Scientist: The target is a DUF4258 domain-containing protein from a Chitinophagaceae bacterium: MSSPNNKPDDFNRSATHIIYSKHAHCRMDCRYINEEEVKEILTNGKVNKSKIETDNRGTTFPVEGITQGHHLRIVFAPKGDDAVEVVTCIDLDRDWPCHCN

The starting nanobody, numbered sequentially along its chain: QVQLVESGGGLVRTGGSLRLSCAASGSSLSNYLVKWYRQAPGLQREWIATIPPGFPASYASSVEGRFTGSRENEETVYLYLNNLEPEDTAVYYCEVTSGGSSRSYWGQGTQVTVSS

Here is the predicted structure of the unmutated complex.
Amino acid sequence: MSSPNNKPDDFNRSATHIIYSKHAHCRMDCRYINEEEVKEILTNGKVNKSKIETDNRGTTFPVEGITQGHHLRIVFAPKGDDAVEVVTCIDLDRDWPCHCN
Amino acid sequence: QVQLVESGGGLVRTGGSLRLSCAASGSSLSNYLVKWYRQAPGLQREWIATIPPGFPASYASSVEGRFTGSRENEETVYLYLNNLEPEDTAVYYCEVTSGGSSRSYWGQGTQVTVSS
């Protein structure tokens, strides 16, 4: 009857080092997402547990929230002791034109 | 660089209205995301409105239904303040952000004072 979920449900939300790839910065630029908003979501957002993904490289945690009129999903990957990487940033309400390569 | 001027502040009585303006010298704001903030003395800056290019505006719950952002031309973004209360007294700032660069620019602010 039960189908327990064995994936981790959460991660270090107090990490002090946020790592942004070139791809993450590109998406932030075209979607008008700033680092202050990313930090707000990291600290106070709600993990979308159904979208947690795990593979050979580790686990990613999509965190959702509203900040300054943006409804966002920020996908984090923990990176060691006190760091997280921003994998991608999604505006859940708006379809922005982006040309990220 | 973009030079911003906020204007339209002043002294009004409770229940009054004002129209604030955010204008860029020599530049169009049609492709800028515009945010409005306010700061009363001794308090933290409070976000109050986001007016994105090409999408409906969003508002903080403290002002929703009373404040309205508007893009009536390419040079100026307005914030209409209606049914003002003394708690709305603050310096109002606009922040503009260009797409593709993450650069933000701020004006010097315009004072709004609401008397009882």

Colleague: All the structures and binding outcomes here are computed, not measured.

Scientist: Does N31K+S98G weaken or strengthen binding?

Colleague: It weakens predicted binding, so the starting design remains the parent. In CDR1, Lys31 keeps the backbone hydrogen bond that Asn31 makes to target Tyr32, which position 98 in CDR3 only grazes either way. Binder Ser102 loses its hydrogen bond to target Asp29 while Gly100 gains one, so the contacts offer no clear explanation.

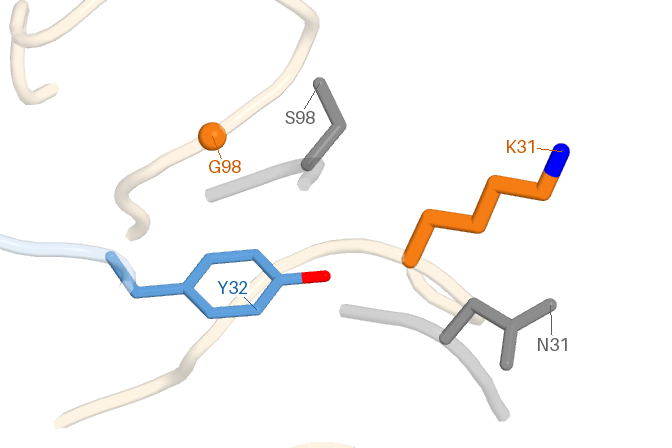
N31K+S98G beside target Tyr32, with old side chains gray, new ones orange and target residues blue. Dashes in these pictures mark polar contacts in a single prediction; some don't hold up in repeat predictions, and the text doesn't count them.

Scientist: How does F55Y+T97R stack up against the parent?

Colleague: Far ahead in predicted binding, and it becomes the parent. In CDR2, Tyr55 preserves phenylalanine's packing against target Arg94 and Trp96 and adds a hydrogen bond to the Asp95 backbone. In CDR3, Arg97 still lies against target Tyr32 but also forms a salt bridge with Asp29 and a hydrogen bond to the Ile33 backbone. Either change could contribute, despite binder Ser102 losing its bond to Asp29.

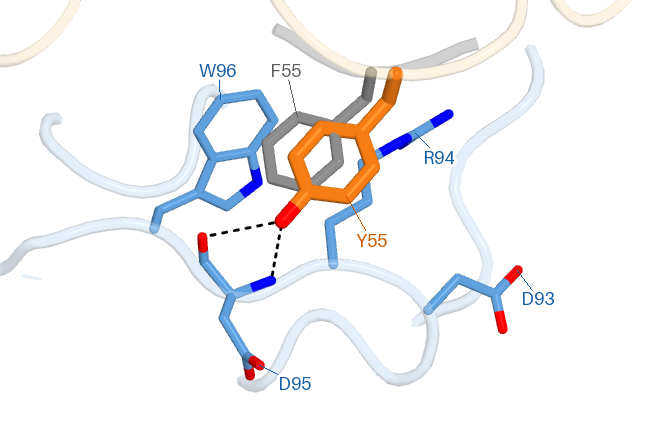
F55Y beside target Arg94, Asp95 and Trp96.

Scientist: Would P53W+G99T be worth keeping?

Colleague: No, predicted binding falls sharply, and the mutant cannot be placed reliably on the target. In the parent, Pro53 in CDR2 rests against target Tyr32 and Trp96, and the backbone of Gly99 in CDR3 bonds to Tyr32. Larger residues may crowd that area or reshape the loops.

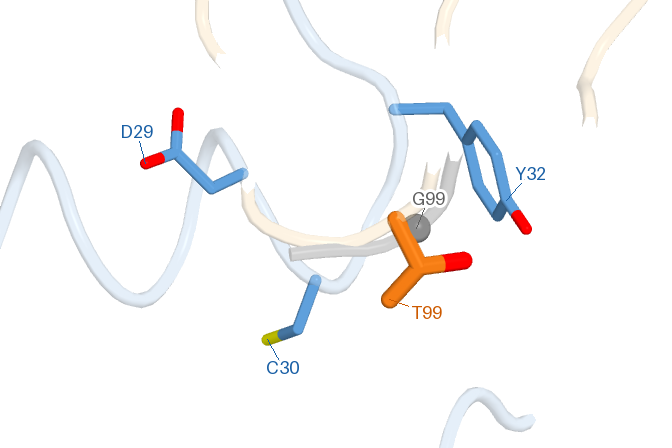
G99T laid onto the parent's pose, near target Asp29, Cys30 and Tyr32.

Scientist: Can you tell me whether S101M loosens or tightens the grip?

Colleague: It tightens the predicted grip and is carried forward. Ser101 in CDR3 hardly reaches target Asp29, whereas Met101 lies against His25, Met28, Asp29 and Glu35, and its backbone bonds to Asp29. A long, flexible, nonpolar side chain seems to suit this helical surface. Binder Gly100 also gains a backbone bond to Asp29, while Arg97 trades its earlier contacts, salt bridge included, for packing against target Asn34.

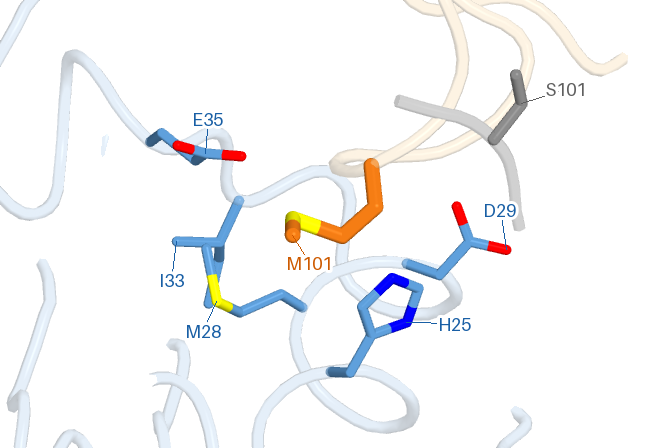
S101M, with the old binder laid onto the new pose, near target His25, Met28, Asp29 and Glu35.

Scientist: Would S58T+M101S be preferred over the parent?

Colleague: No, the parent is predicted to bind far better. Thr58 in CDR2 still touches target Gly69 but lacks serine's hydrogen bond to its backbone. Ser101 gives up the methionine's packing, and binder Gly100 and Ser102 lose their bonds to target Asp29. Arg97 regains its salt bridge, apparently too little to compensate.

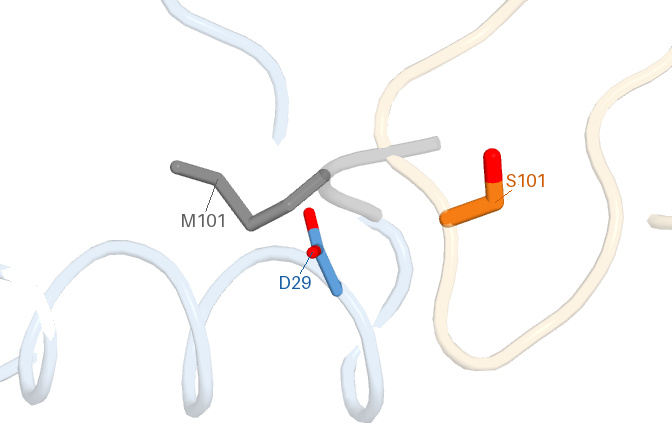
M101S, with the old binder laid onto the new pose, near target Asp29.

Scientist: Does Y55I+M101R strengthen or weaken binding?

Colleague: It greatly weakens predicted binding, leaving no trustworthy pose. Isoleucine lacks the ring and hydroxyl that binder Tyr55 offers target residues 94 to 96, and arginine puts a charge where Met101 packs. Either could be responsible.

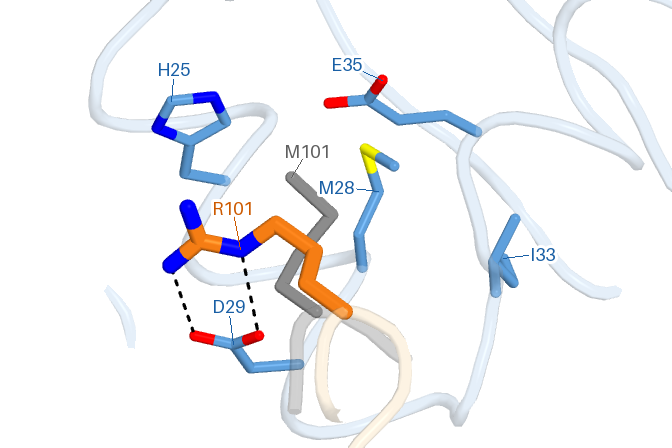
M101R near target His25, Met28, Asp29 and Glu35.

Scientist: How does L33M+R103P compare with the parent?

Colleague: It is ahead in the predictions and becomes the new parent. Met33 in CDR1 meets target Tyr32 just as leucine does, and position 103 in CDR3 has no lasting contact before or after. Binder Tyr37 gains packing against target Gln68, and binder Pro52 against Arg94. Methionine may fit more easily, or proline may steady the loop, but their effects aren't separated.

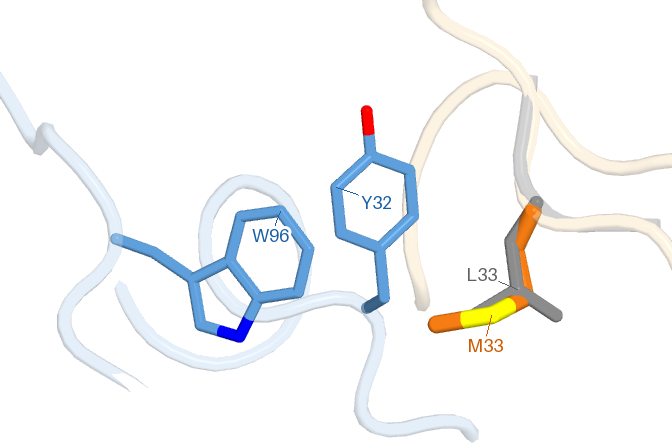
L33M beside target Tyr32 and Trp96.

Scientist: Is G100R+M101S worth adopting?

Colleague: No, predicted binding declines steeply. Arg100 takes over packing against target His25, Met28 and Asp29, and Ser101 hydrogen-bonds to Asp29. However, Gly100's backbone-to-backbone bond with Asp29 disappears, along with binder Ser102's backbone bond and the methionine's contact with target Glu35. Covering similar surface from the neighboring position seems a poor substitute.

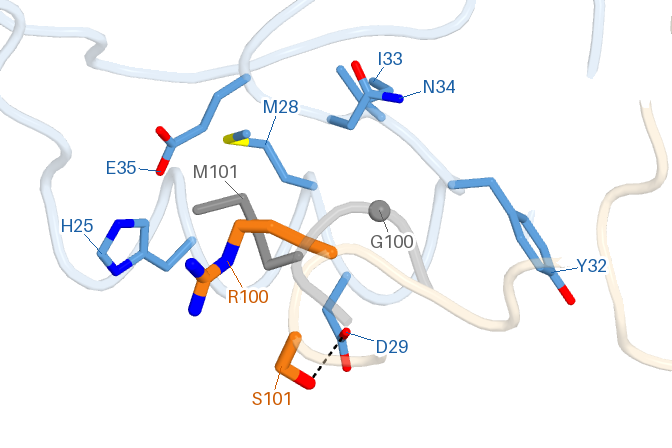
G100R+M101S near target His25, Met28, Asp29 and Glu35.

Scientist: Does P53V+Y55W loosen or tighten the grip?

Colleague: It loosens it in the model. Val53 keeps contact with target Tyr32 but loses Trp96. Trp55 covers target Arg94, Asp95 and Trp96, yet lacks tyrosine's hydrogen bond. Binder Pro52 also leaves Arg94 and Trp96, although Met33 now reaches Trp96. The pair may disturb how CDR2 sits.

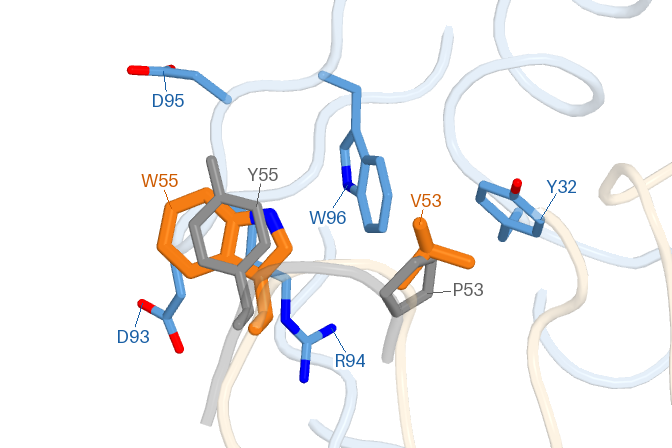
P53V+Y55W near target Tyr32, Arg94, Asp95 and Trp96.

Scientist: Would you favor G99L+G100R over the parent?

Colleague: No, the parent is expected to bind much better. Leu99 adds packing against target Tyr32, but Arg100 again lacks the backbone-to-backbone bond with Asp29. Binder Ser102 lets go of Asp29, and Met101 of target Glu35. Glycine can adopt backbone angles that other residues resist, and this loop may depend on that.

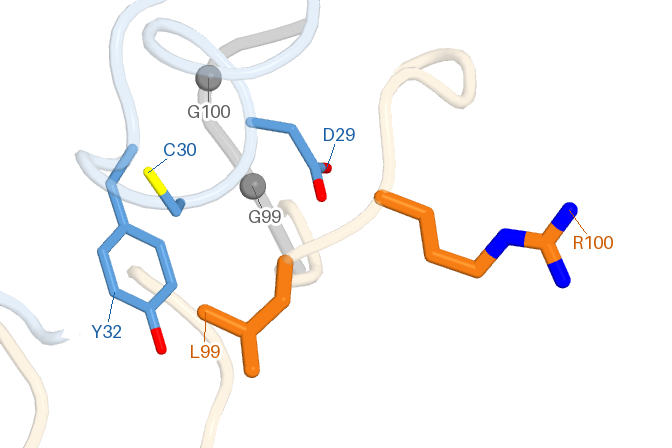
G99L+G100R, with the old binder laid onto the new pose, near target Asp29, Cys30 and Tyr32.

Scientist: Does R97T+M101S weaken or strengthen binding?

Colleague: It weakens predicted binding. Thr97 loses arginine's contact with target Asn34 and only brushes Tyr32. Ser101 hydrogen-bonds to target His25 and stays against Asp29, while the Gly100 backbone bonds to that of target Met28. These new polar contacts apparently cannot replace the packing of the longer side chains.

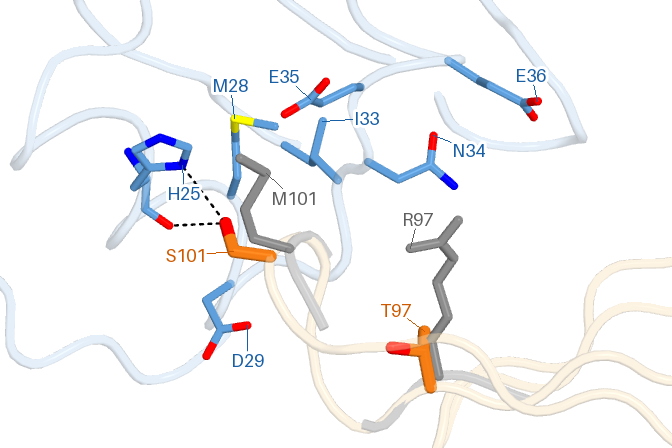
R97T+M101S near target His25, Met28, Asp29 and Asn34.

Scientist: Where does Y55Q+S102H stand against the parent?

Colleague: Behind it in predicted binding. Gln55 keeps tyrosine's contacts, including the bond to target Asp95, and binder Pro56 and Ser58 gain bonds to target Arg94. His102 in CDR3 still bonds to target Asp29, but no longer through its backbone. That loss or the missing aromatic ring might matter, though the contacts don't settle it.

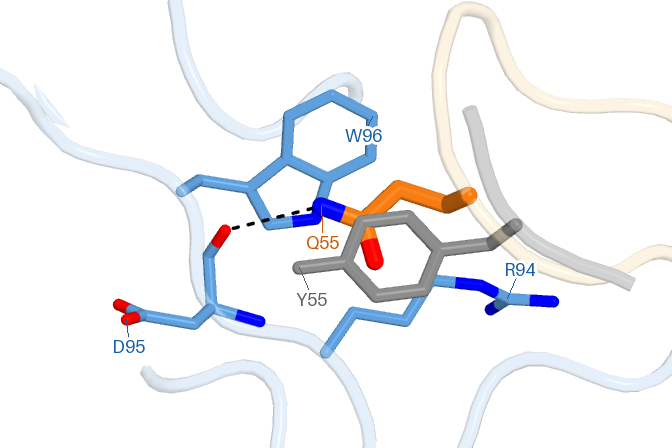
Y55Q beside target Arg94, Asp95 and Trp96.

Scientist: Is there any reason to keep T50A+S58V?

Colleague: Not especially, since predicted binding barely moves, and the parent stays. Ala50 in CDR2 drops threonine's hydrogen bond to the target Gln68 backbone, and binder Tyr37 loses its packing against Gln68. Val58 touches target Gly69 as serine does. That hydrogen bond looks dispensable, unless valine offsets its loss.

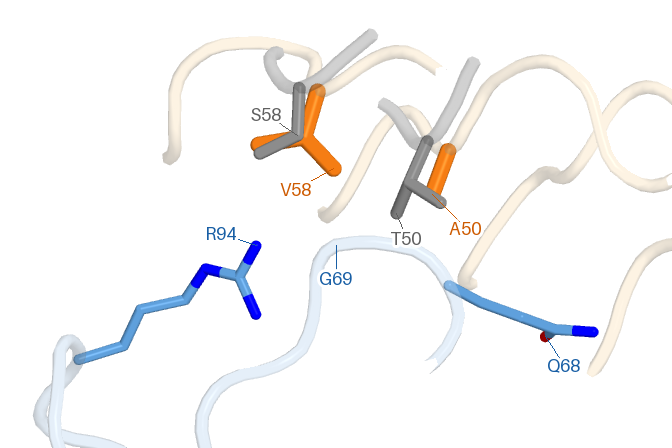
T50A+S58V near target Gln68, Gly69 and Arg94.

Scientist: What does S58P+G100F do to the grip?

Colleague: The predicted grip is far weaker, with no dependable pose. Proline constrains the backbone beside target Gly69, and phenylalanine adds bulk where Gly100 approaches target Asp29. Every mutant replacing that glycine has fared badly, but always with another change alongside.

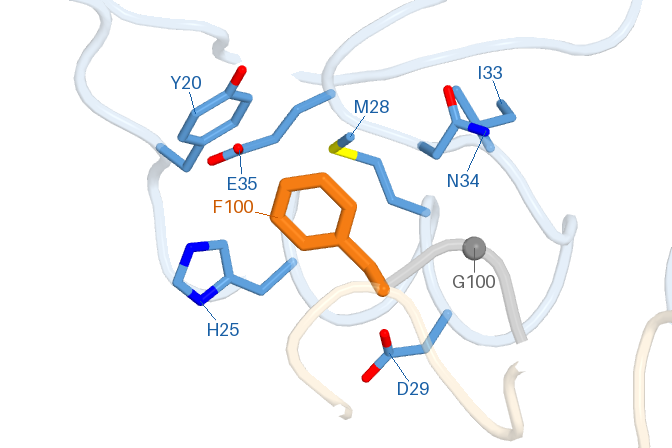
G100F near target His25, Met28, Asp29 and Glu35.

Scientist: Would P53V alone be preferable to the parent?

Colleague: No, the parent binds better in the predictions. Valine only skims target Tyr32 and Trp96, and binder Met33's new contact with Trp96 doesn't make up for it. Proline's compact ring probably fits these aromatic side chains while holding CDR2 in shape.

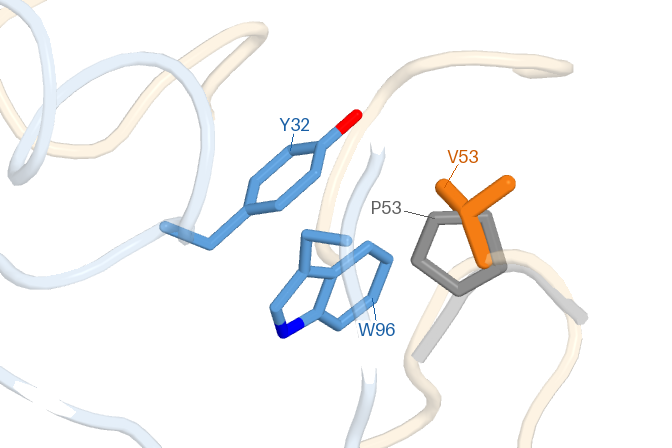
P53V beside target Tyr32 and Trp96.

Scientist: Does S58D weaken or strengthen binding?

Colleague: Neither; predicted binding is steady, so the parent stays. Asp58 keeps serine's contact with target Gly69 and adds a salt bridge to Arg94. The cost of pulling charged groups away from water may cancel the attraction.

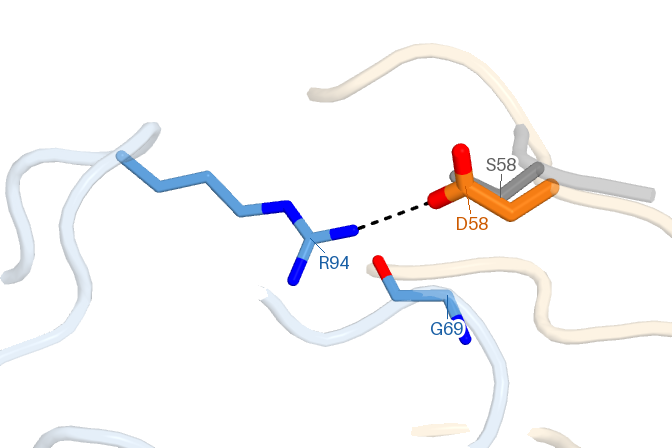
S58D beside target Gly69 and Arg94.

Scientist: Which design is best overall?

Colleague: The one carrying L33M+F55Y+T97R+S101M+R103P, which has a confidently modelled interface and is predicted to bind far better than the start: QVQLVESGGGLVRTGGSLRLSCAASGSSLSNYMVKWYRQAPGLQREWIATIPPGYPASYASSVEGRFTGSRENEETVYLYLNNLEPEDTAVYYCEVRSGGMSPSYWGQGTQVTVSS

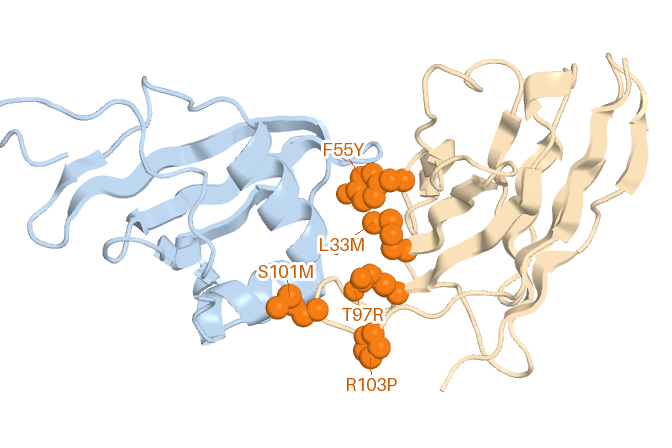
The final complex, target pale blue and binder pale orange, with changed side chains as orange spheres.

Scientist: What does this target want from a binder?

Colleague: The predictions favor a long, nonpolar methionine at binder position 101, against target His25, Met28, Asp29 and Glu35, flanked by Gly100 and Ser102 hydrogen-bonding to Asp29. They also favor Pro53 against target Tyr32 and Trp96. Those preferences at 53 and 101 rest on single changes.

Paired changes support Tyr55, with a ring for target Arg94 and Trp96 and a hydroxyl for the Asp95 backbone, as well as Arg97 against target Asn34, Met33 against Tyr32, and Pro103. Binder Lys35 pairs with target Glu37, and framework Tyr37 and Trp47 meet Gln68, though these positions are untested. Binder positions 50 and 58 appear more forgiving.

The predictions argue against replacing Pro53, shortening Met101 to serine, or adding bulk at Gly99 and Gly100. They also suggest that an extra salt bridge or hydrogen bond is no guarantee of tighter binding.